# Side-chain changes in a minibinder against a Carboxydothermus putative gamma-glutamylcyclotransferase

Target sequence: MKVFVYGTLMQNQKANFLLSRQKFLGPGEIYGFSLFKVSNWYPGVVRREGDRVKGEIYELVYEPEKTLARLDDYEGEGSLYQRILTKAIDLMDEEHEVFVYVYNGTVDEEKYIPYDQQPWQG

Starting binder, 76 residues: SKEEELQELLKDLKELAKNATPENFDFAEAKRLLSIAFIILGGDEEGIEEFRERMKKEFSGSEYRLIAPVFESMLQ

Modelled complex:
């Protein structure tokens, strides 16, 4: 069970403690998504063919089902974000099946974060 | 600083609740902003109480009535 994170759950970001007992697998990317600043406090991804998002891959090794439930609650799964399965590619060009939280709200195209300004800076 | 971030969060919560009604209030966004506030506070009970008192002072009665139930439901 693996998650791809691109915002407040990343290393050195405010919510990383929610992954504190989990295995950090390293940086990676997802494809078919674009990154946006959706709040002053957090980013979001939406589906966009031909684009990509930088982030981090974690394996849930400690209480994985309970950990995923806590992540769902933090992300407001089913309302603010939707959890889906996709594929992430790590720096060794290896593929991982990962959960990712996709933003359910509308995005402002002026708040698009281009790849060269990624990962999200906080 | 943590204090500066909490002040910015209070401002954003007030803007979210400003002129809102129960029908149009974005409870999901409120919960997310409050989650970040609790992370910044780090379980500091004195800080949590001070944050509650700031909301009481700075929000109108209607703003507070929209946010307070979300805030209190998130405390264990």
């Amino acid at each position: 069970m693996k998650v791809f994170v691109y915002g407040t759950l990343m290393q050195n970001q405010k919510a990383n403690f929610l992954l504190s007992r989990q295995k950090f697998l390293g940086p990676g990317e997802i494809y078919g998504f674009s990154l946006f600043k959706v709040s002053n406090w957090y980013p979001g991804v939406v589906r966009r063919e031909g684009d990509r998002v930088k982030g981090e891959i974690y394996e849930l090794v400690y209480e994985p089902e309970k950990t995923l439930a806590r992540l769902d609650d933090y992300e407001g799964e089913g309302s603010l974000y939707q959890r889906i399965l996709t594929k992430a590619i790590d720096l060794m060009d290896e593929e991982h099946e990962v959960f990712v939280y996709v933003y359910n709200g509308t995005v402002d195209e002026e708040k698009y974060i281009p790849y060269d300004q990624q990962p999200w800076q906080g | 600083s943590k204090e500066e971030e909490l002040q910015e969060l209070l401002k954003d919560l007030k803007e979210l609740a400003k002129n809102a009604t129960p029908e149009n209030f974005d409870f999901a966004e409120a919960k997310r902003l409050l989650s970040i506030a609790f992370i910044i506070l780090g379980g500091d009970e004195e800080g949590i109480e001070e944050f509650r008192e700031r909301m009481k002072k700075e929000f109108s009665g209607s703003e507070y009535r929209l946010i307070a139930p979300v805030f209190e439901s998130m405390l264990q």

The binder met this putative gamma-glutamylcyclotransferase with two helices. Helix 1 lay against the target's loop residues Trp41 and Lys14. Helix 2 shared those partners and also reached target Ala15, Phe17, Tyr42, Tyr74 and Leu80, along with the acidic Asp73 and Glu75.

All structures and binding effects here were computed, not measured in a laboratory. Each candidate carried changes to the best binder so far, called the incumbent, and was compared with it.

## 1. Arg32Asn

For this binder, Arg32Asn was predicted to hinder binding severely. Arg32, on helix 2, had rested against target Tyr42, Tyr74 and Leu80, hydrogen-bonded to the Tyr74 backbone and formed a salt bridge with Glu75. With asparagine, no reliable bound arrangement emerged, probably because a short, neutral amide offers neither the reach nor the charge. The starting design remained the incumbent.

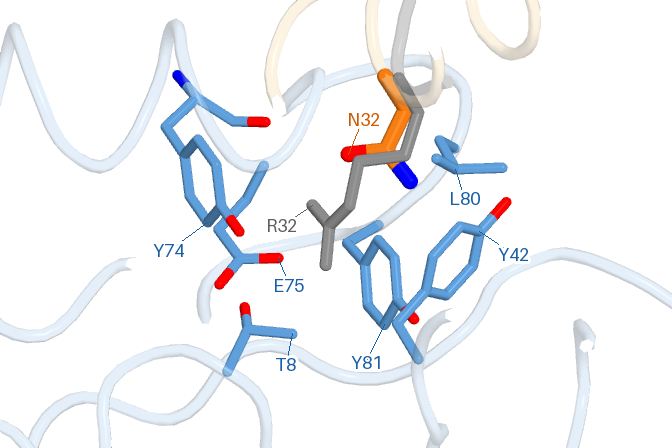
Arg32Asn, with the old side chain in gray, the new in orange, and target residues including Tyr42, Tyr74 and Glu75 in blue. Dashes in these pictures mark polar contacts in a single prediction; the discussion ignores those that don't recur across predictions.

## 2. Asp12Gln

Against the incumbent, the Asp12Gln variant lost heavily on predicted affinity. Asp12, on helix 1, had hydrogen-bonded to target Trp41. The longer, uncharged glutamine may have suited that bond poorly, although the complex was too uncertain to show it. Aspartate stayed.

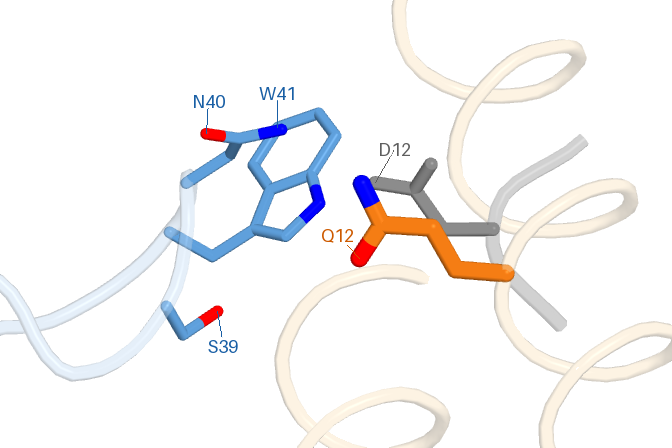
Asp12Gln beside target Ser39, Asn40 and Trp41.

## 3. Lys31Asn/Arg32His/Ile40Tyr

The Lys31Asn/Arg32His/Ile40Tyr variant was expected to leave the binder far less able to bind the target. On helix 2, Lys31 and Arg32 had paired with target Asp73 and Glu75, while Ile40 touched target Lys14. The variant could not be placed with confidence and was dropped. Removing two positive charges opposite an acidic patch was a plausible cause, but no single change could be blamed.

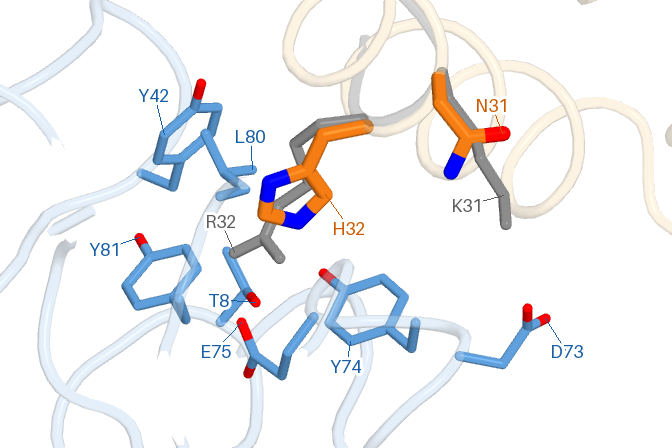
Arg32His and Lys31Asn near target Asp73, Tyr74 and Glu75.

## 4. Ile39Leu

With Ile39Leu, modelled affinity was lowered relative to the incumbent. Ile39, on helix 2, had nestled against target Lys14, Ala15 and Phe17. Leucine kept these partners and added target Tyr74, so the contacts alone did not explain the loss. Its different branching may have fitted less well, and isoleucine was retained.

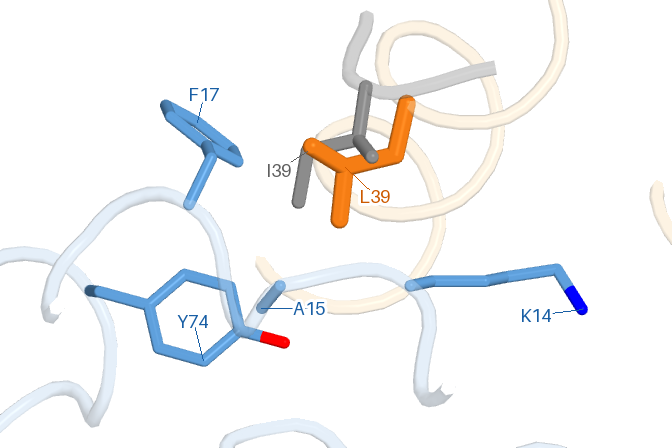
Ile39Leu among target Lys14, Ala15, Phe17 and Tyr74.

## 5. Glu72Asp

Glu72Asp was computed to help binding. The change shortened an acidic side chain on helix 4, where neither version made steady contact with the target, so the interface offered no explanation. This candidate became the incumbent.

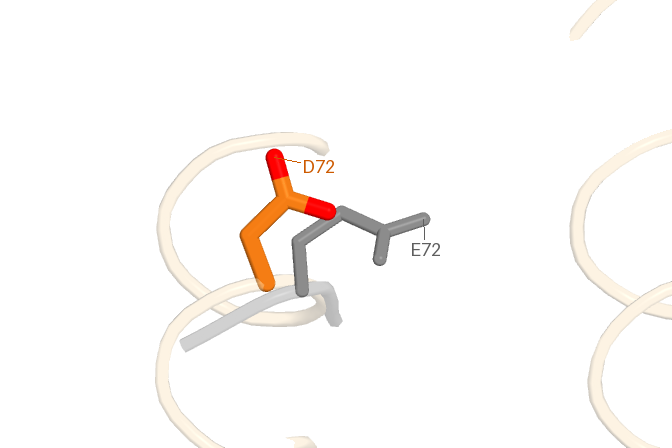
Glu72Asp, with no target residue close enough to draw.

## 6. Glu29Pro/Lys31Arg/Arg32Lys

Against the incumbent, Glu29Pro/Lys31Arg/Arg32Lys won on predicted affinity. In the incumbent's helix 2, Glu29 had touched and hydrogen-bonded to target Tyr42; proline instead set its nonpolar ring against target Leu80. Arg31 kept the salt bridge to target Asp73 and added a hydrogen bond to its backbone, as arginine's several donors allow. Lys32 gave up the bond to the target's Tyr74 backbone but preserved the packing and the Glu75 salt bridge.

Elsewhere, binder Asp12 gained a hydrogen bond to target Asn40, and binder Ala28 met target Leu80. The credit could not be divided, and all three changes were carried forward.

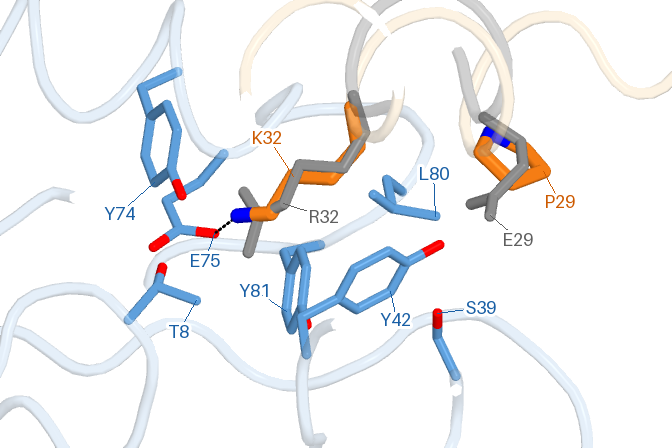
Arg32Lys and Glu29Pro near target Tyr42, Tyr74, Glu75 and Leu80.

## 7. Leu75Val

The Leu75Val variant was predicted to be about as able to bind as the incumbent. Neither side chain engaged the target steadily from this loop near the binder's C-terminus, consistent with the lack of effect. Leucine stayed.

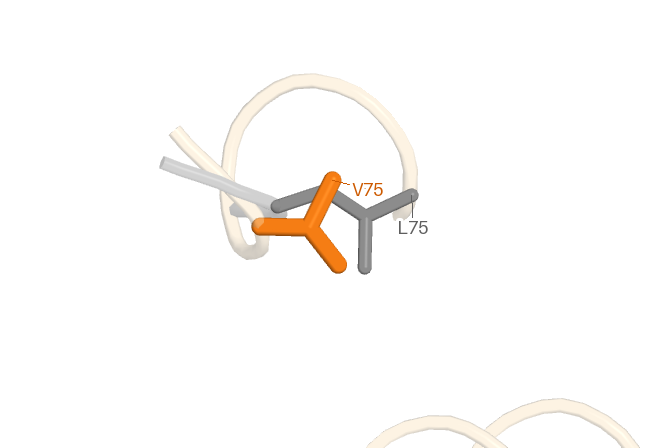
Leu75Val, with no target residue within drawing range.

## 8. Pro69Ala

With Pro69Ala, computed affinity was neither clearly raised nor lowered. This helix 4 position had no lasting target contact before or after. Binder Arg31 lost its hydrogen bond to the target's Asp73 backbone, suggesting that this bond mattered little alone. The change was not kept.

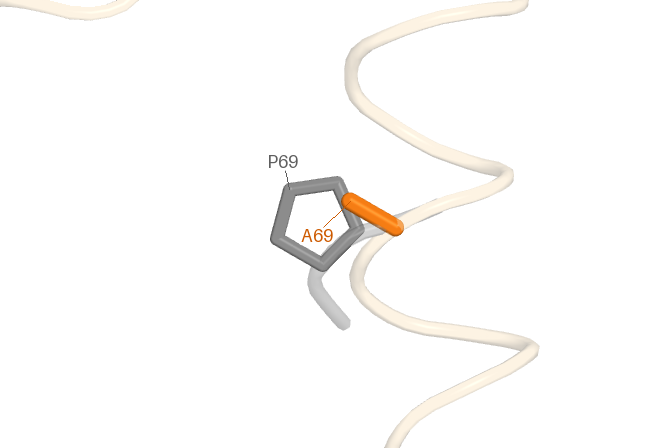
Pro69Ala, with no target residue near enough to show.

## 9. Glu8Ala

For this binder, Glu8Ala was modelled as roughly binding-neutral. On helix 1, alanine leaned on target Trp41 as glutamate had, implying that the contact did not need the carboxylate. The incumbent stood.

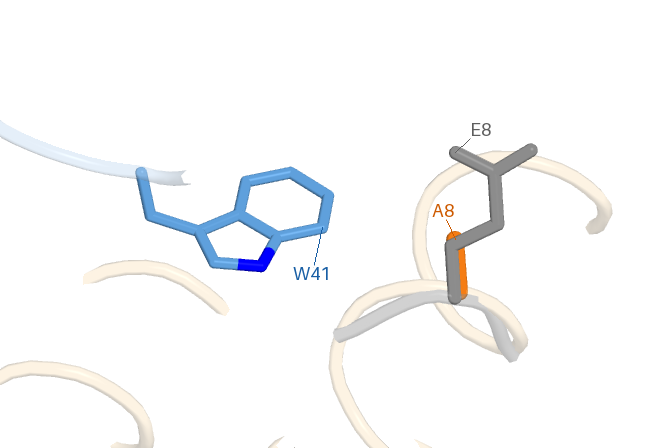
Glu8Ala beside target Trp41.

## 10. Lys32Asn

Against the incumbent, Lys32Asn lost by a wide margin on predicted affinity. Asparagine still touched target Tyr42 and Leu80 and even hydrogen-bonded to the Tyr74 backbone, but the Glu75 salt bridge and the packing against Tyr74 disappeared. Together with candidate 1, this pointed to a need for a long, positively charged side chain. Lysine was retained.

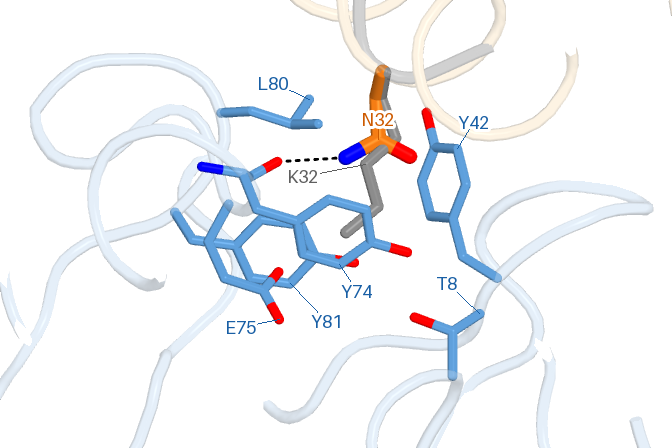
Lys32Asn among target Tyr42, Tyr74, Glu75 and Leu80.

## 11. Ser35Phe

Ser35Phe was expected to leave the binder about equally able to bind. Ser35, on helix 2, had touched target Tyr74, and the much larger phenylalanine reached Asp73 as well. There was apparently room for a ring but no clear reward, so serine stayed.

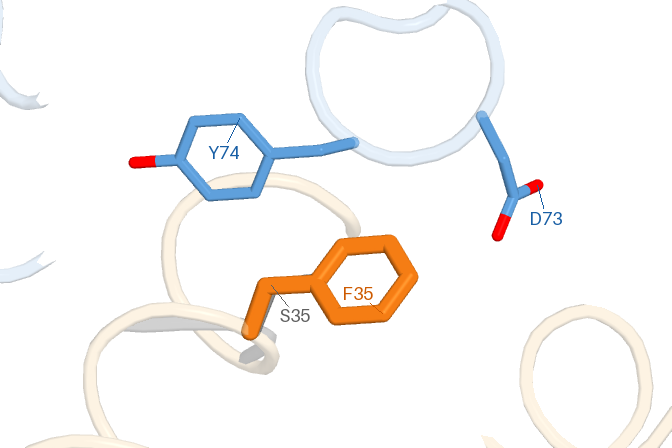
Ser35Phe beside target Asp73 and Tyr74.

## 12. Glu5Ile

With Glu5Ile, predicted affinity fell below the incumbent's. Isoleucine preserved this helix 1 position's contact with target Trp41 but could not form glutamate's salt bridge to target Lys14, which also lost touch with binder Ile36. Either the missing contacts or isoleucine's shape could have been responsible. The change was discarded.

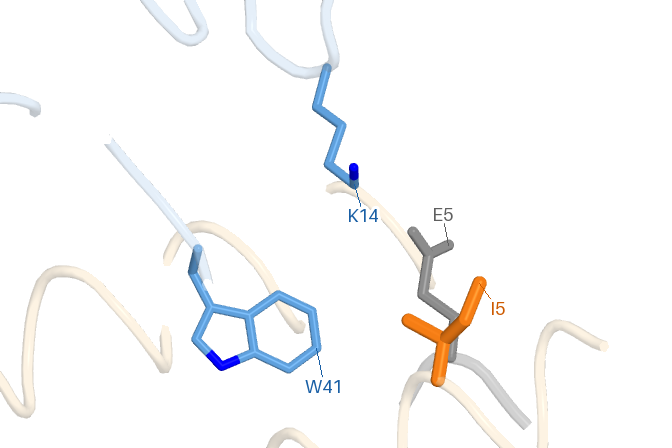
Glu5Ile near target Lys14 and Trp41.

## 13. Pro29Gly/Ile39Phe/Ile40Phe

Pro29Gly/Ile39Phe/Ile40Phe was computed to hinder binding greatly. Gly29 lost target Leu80 and only grazed Tyr42. Phe39 kept target Phe17 but left Lys14 and Ala15, and Phe40 had no steady partner.

The binder also shifted: target Lys14 paired with binder Glu8 and Asp12 instead of Glu5, and target Trp41 exchanged binder Glu5 and Glu8 for Leu16. The bulky rings may have displaced helix 2, or glycine may have loosened it. None of the changes was kept.

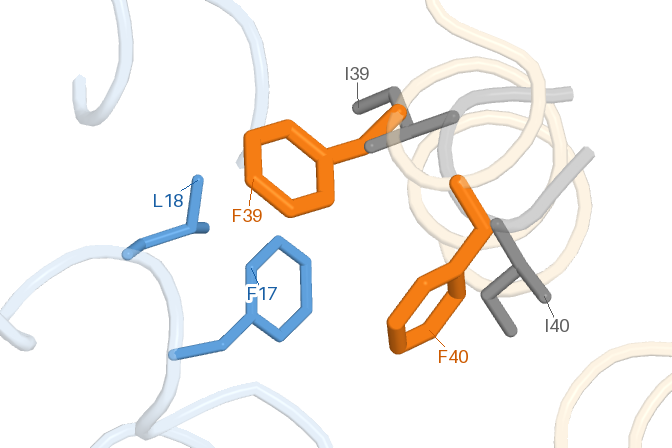
Ile39Phe and Ile40Phe near target Phe17 and Leu18, with the old binder laid onto the new pose.

## 14. Leu9Phe/Ala28Val/Arg31His

Against the incumbent, Leu9Phe/Ala28Val/Arg31His lost badly on modelled affinity. The original residues had contacted target Trp41, Leu80 and Asp73, respectively, and the variant gave no trustworthy complex. Added bulk at positions 9 and 28, or a mostly neutral histidine in place of a salt-bridging arginine, could each have contributed. The incumbent was unchanged.

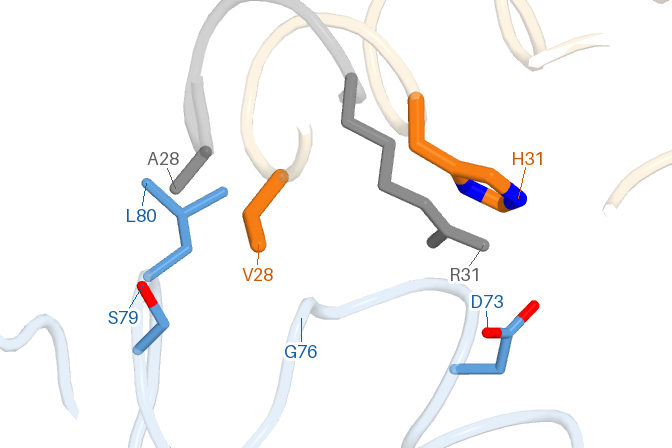
Ala28Val and Arg31His near target Asp73, Ser79 and Leu80.

## 15. Ala28Pro

The Ala28Pro variant was predicted to bind about as well as the incumbent. Proline kept alanine's contact with target Leu80 and added Ser79. It was probably tolerated because it lay early in helix 2, where its missing backbone NH costs little. Alanine stayed.

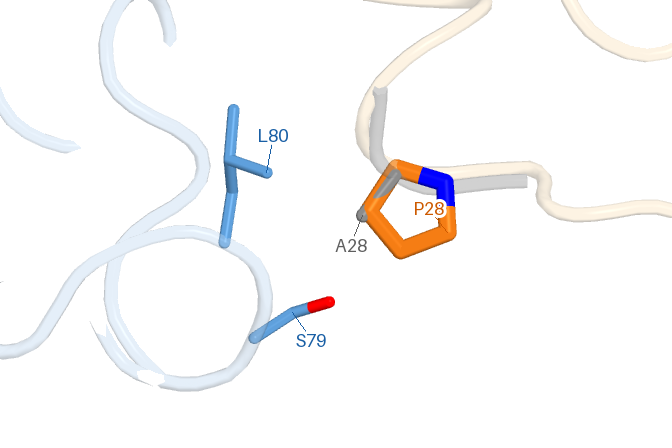
Ala28Pro beside target Ser79 and Leu80.

## 16. Glu5Leu

With Glu5Leu, expected affinity was essentially unchanged. Like isoleucine in candidate 12, leucine kept target Trp41, while target Lys14 lost both the salt bridge and its contact with binder Ile36. Those losses alone therefore could not explain the earlier drop. Isoleucine's beta-branching, which suits a helix less well, became the likelier cause. Glutamate was retained.

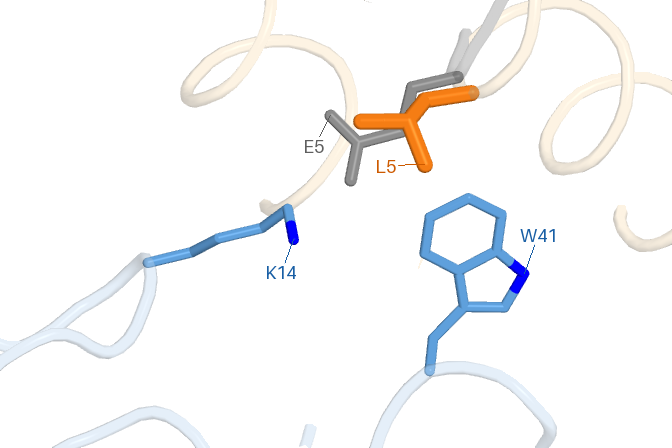
Glu5Leu near target Lys14 and Trp41.

## 17. Phe59Met

For this binder, Phe59Met was predicted to help binding. Neither residue at this loop position steadily touched the target, but binder Leu33 gained a contact with target Tyr42. The flexible methionine may have let helix 2 settle differently, an indirect effect at most. This candidate became the incumbent.

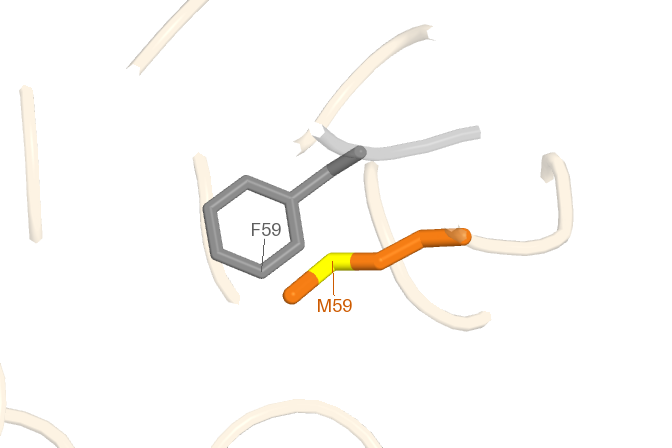
Phe59Met, with no target residue close enough to draw.

## 18. Ala28Pro

Against the incumbent now carrying Met59, Ala28Pro roughly tied on computed affinity. Proline again added target Ser79 to the existing Leu80 contact, which strengthened the inference that touching this serine offered little. The change was not adopted.

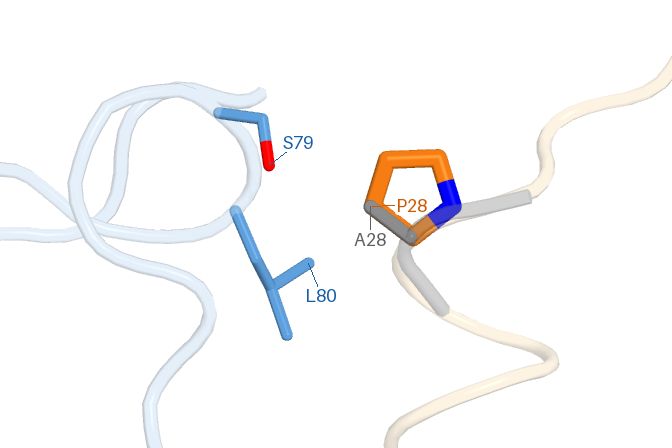
Ala28Pro with target Ser79 and Leu80.

## 19. Ile39Val

With Ile39Val, predicted affinity was lowered. Valine, one carbon smaller, held target Lys14 and Phe17 but no longer reached Ala15. Leucine had preserved the size and valine the beta-branching, yet both fell short, so the position seemed to need the two together. Isoleucine stayed.

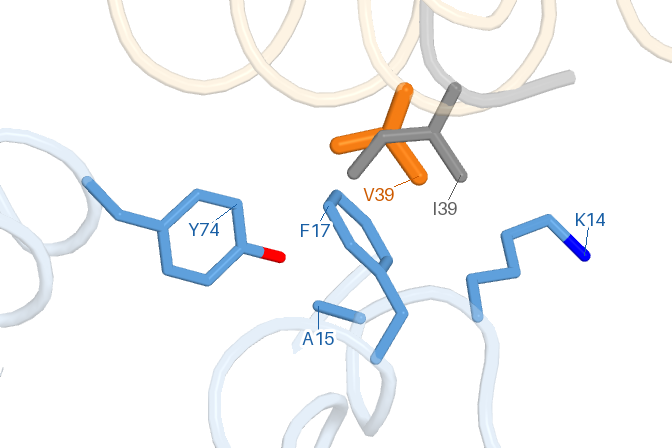
Ile39Val among target Lys14, Ala15, Phe17 and Tyr74.

## The final design

The best design was candidate 17: SKEEELQELLKDLKELAKNATPENFDFAPARKLLSIAFIILGGDEEGIEEFRERMKKEMSGSEYRLIAPVFDSMLQ

It carried Glu29Pro/Lys31Arg/Arg32Lys/Phe59Met/Glu72Asp and was predicted to bind far better than the starting design, with a confidently modelled interface.

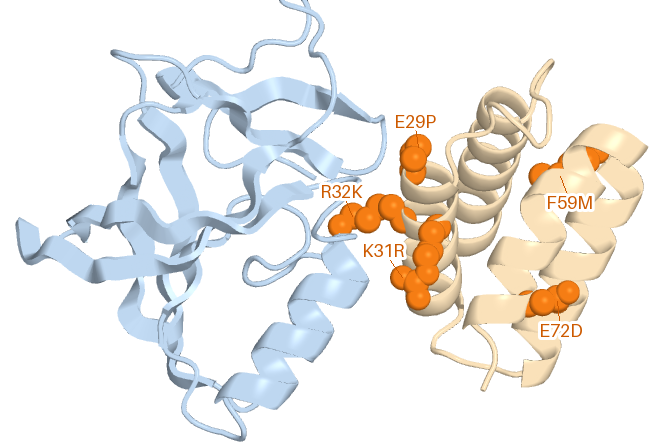
The whole final complex, with the target in pale blue, the binder in pale orange and side chains that differ from the start as orange spheres.

## What this target wants from a binder

The predictions favored long, positive side chains on helix 2 facing the target's acidic patch. The evidence was strongest at binder position 32, where lysine or arginine lay across target Tyr42, Tyr74 and Leu80 and paired with Glu75. Binder Arg31 against target Asp73, and Pro29 against target Leu80, were favored as a set with Lys32.

The models also preferred isoleucine at binder position 39, against target Lys14, Ala15 and Phe17. Target Trp41 was bordered by the binder's aliphatic Leu9, Leu33 and Ile36, with a short aspartate at position 12 supplying a hydrogen bond. Binder positions 5, 8, 28 and 35 each accepted an alternative without clear gain, whereas Met59 and Asp72 helped from outside the interface.

The predictions argued against asparagine at 32, glutamine at 12, isoleucine at 5, and leucine or valine at 39. They also disfavored combinations that put aromatic rings at 39 or 40, or that removed positive charge from 31 or 32.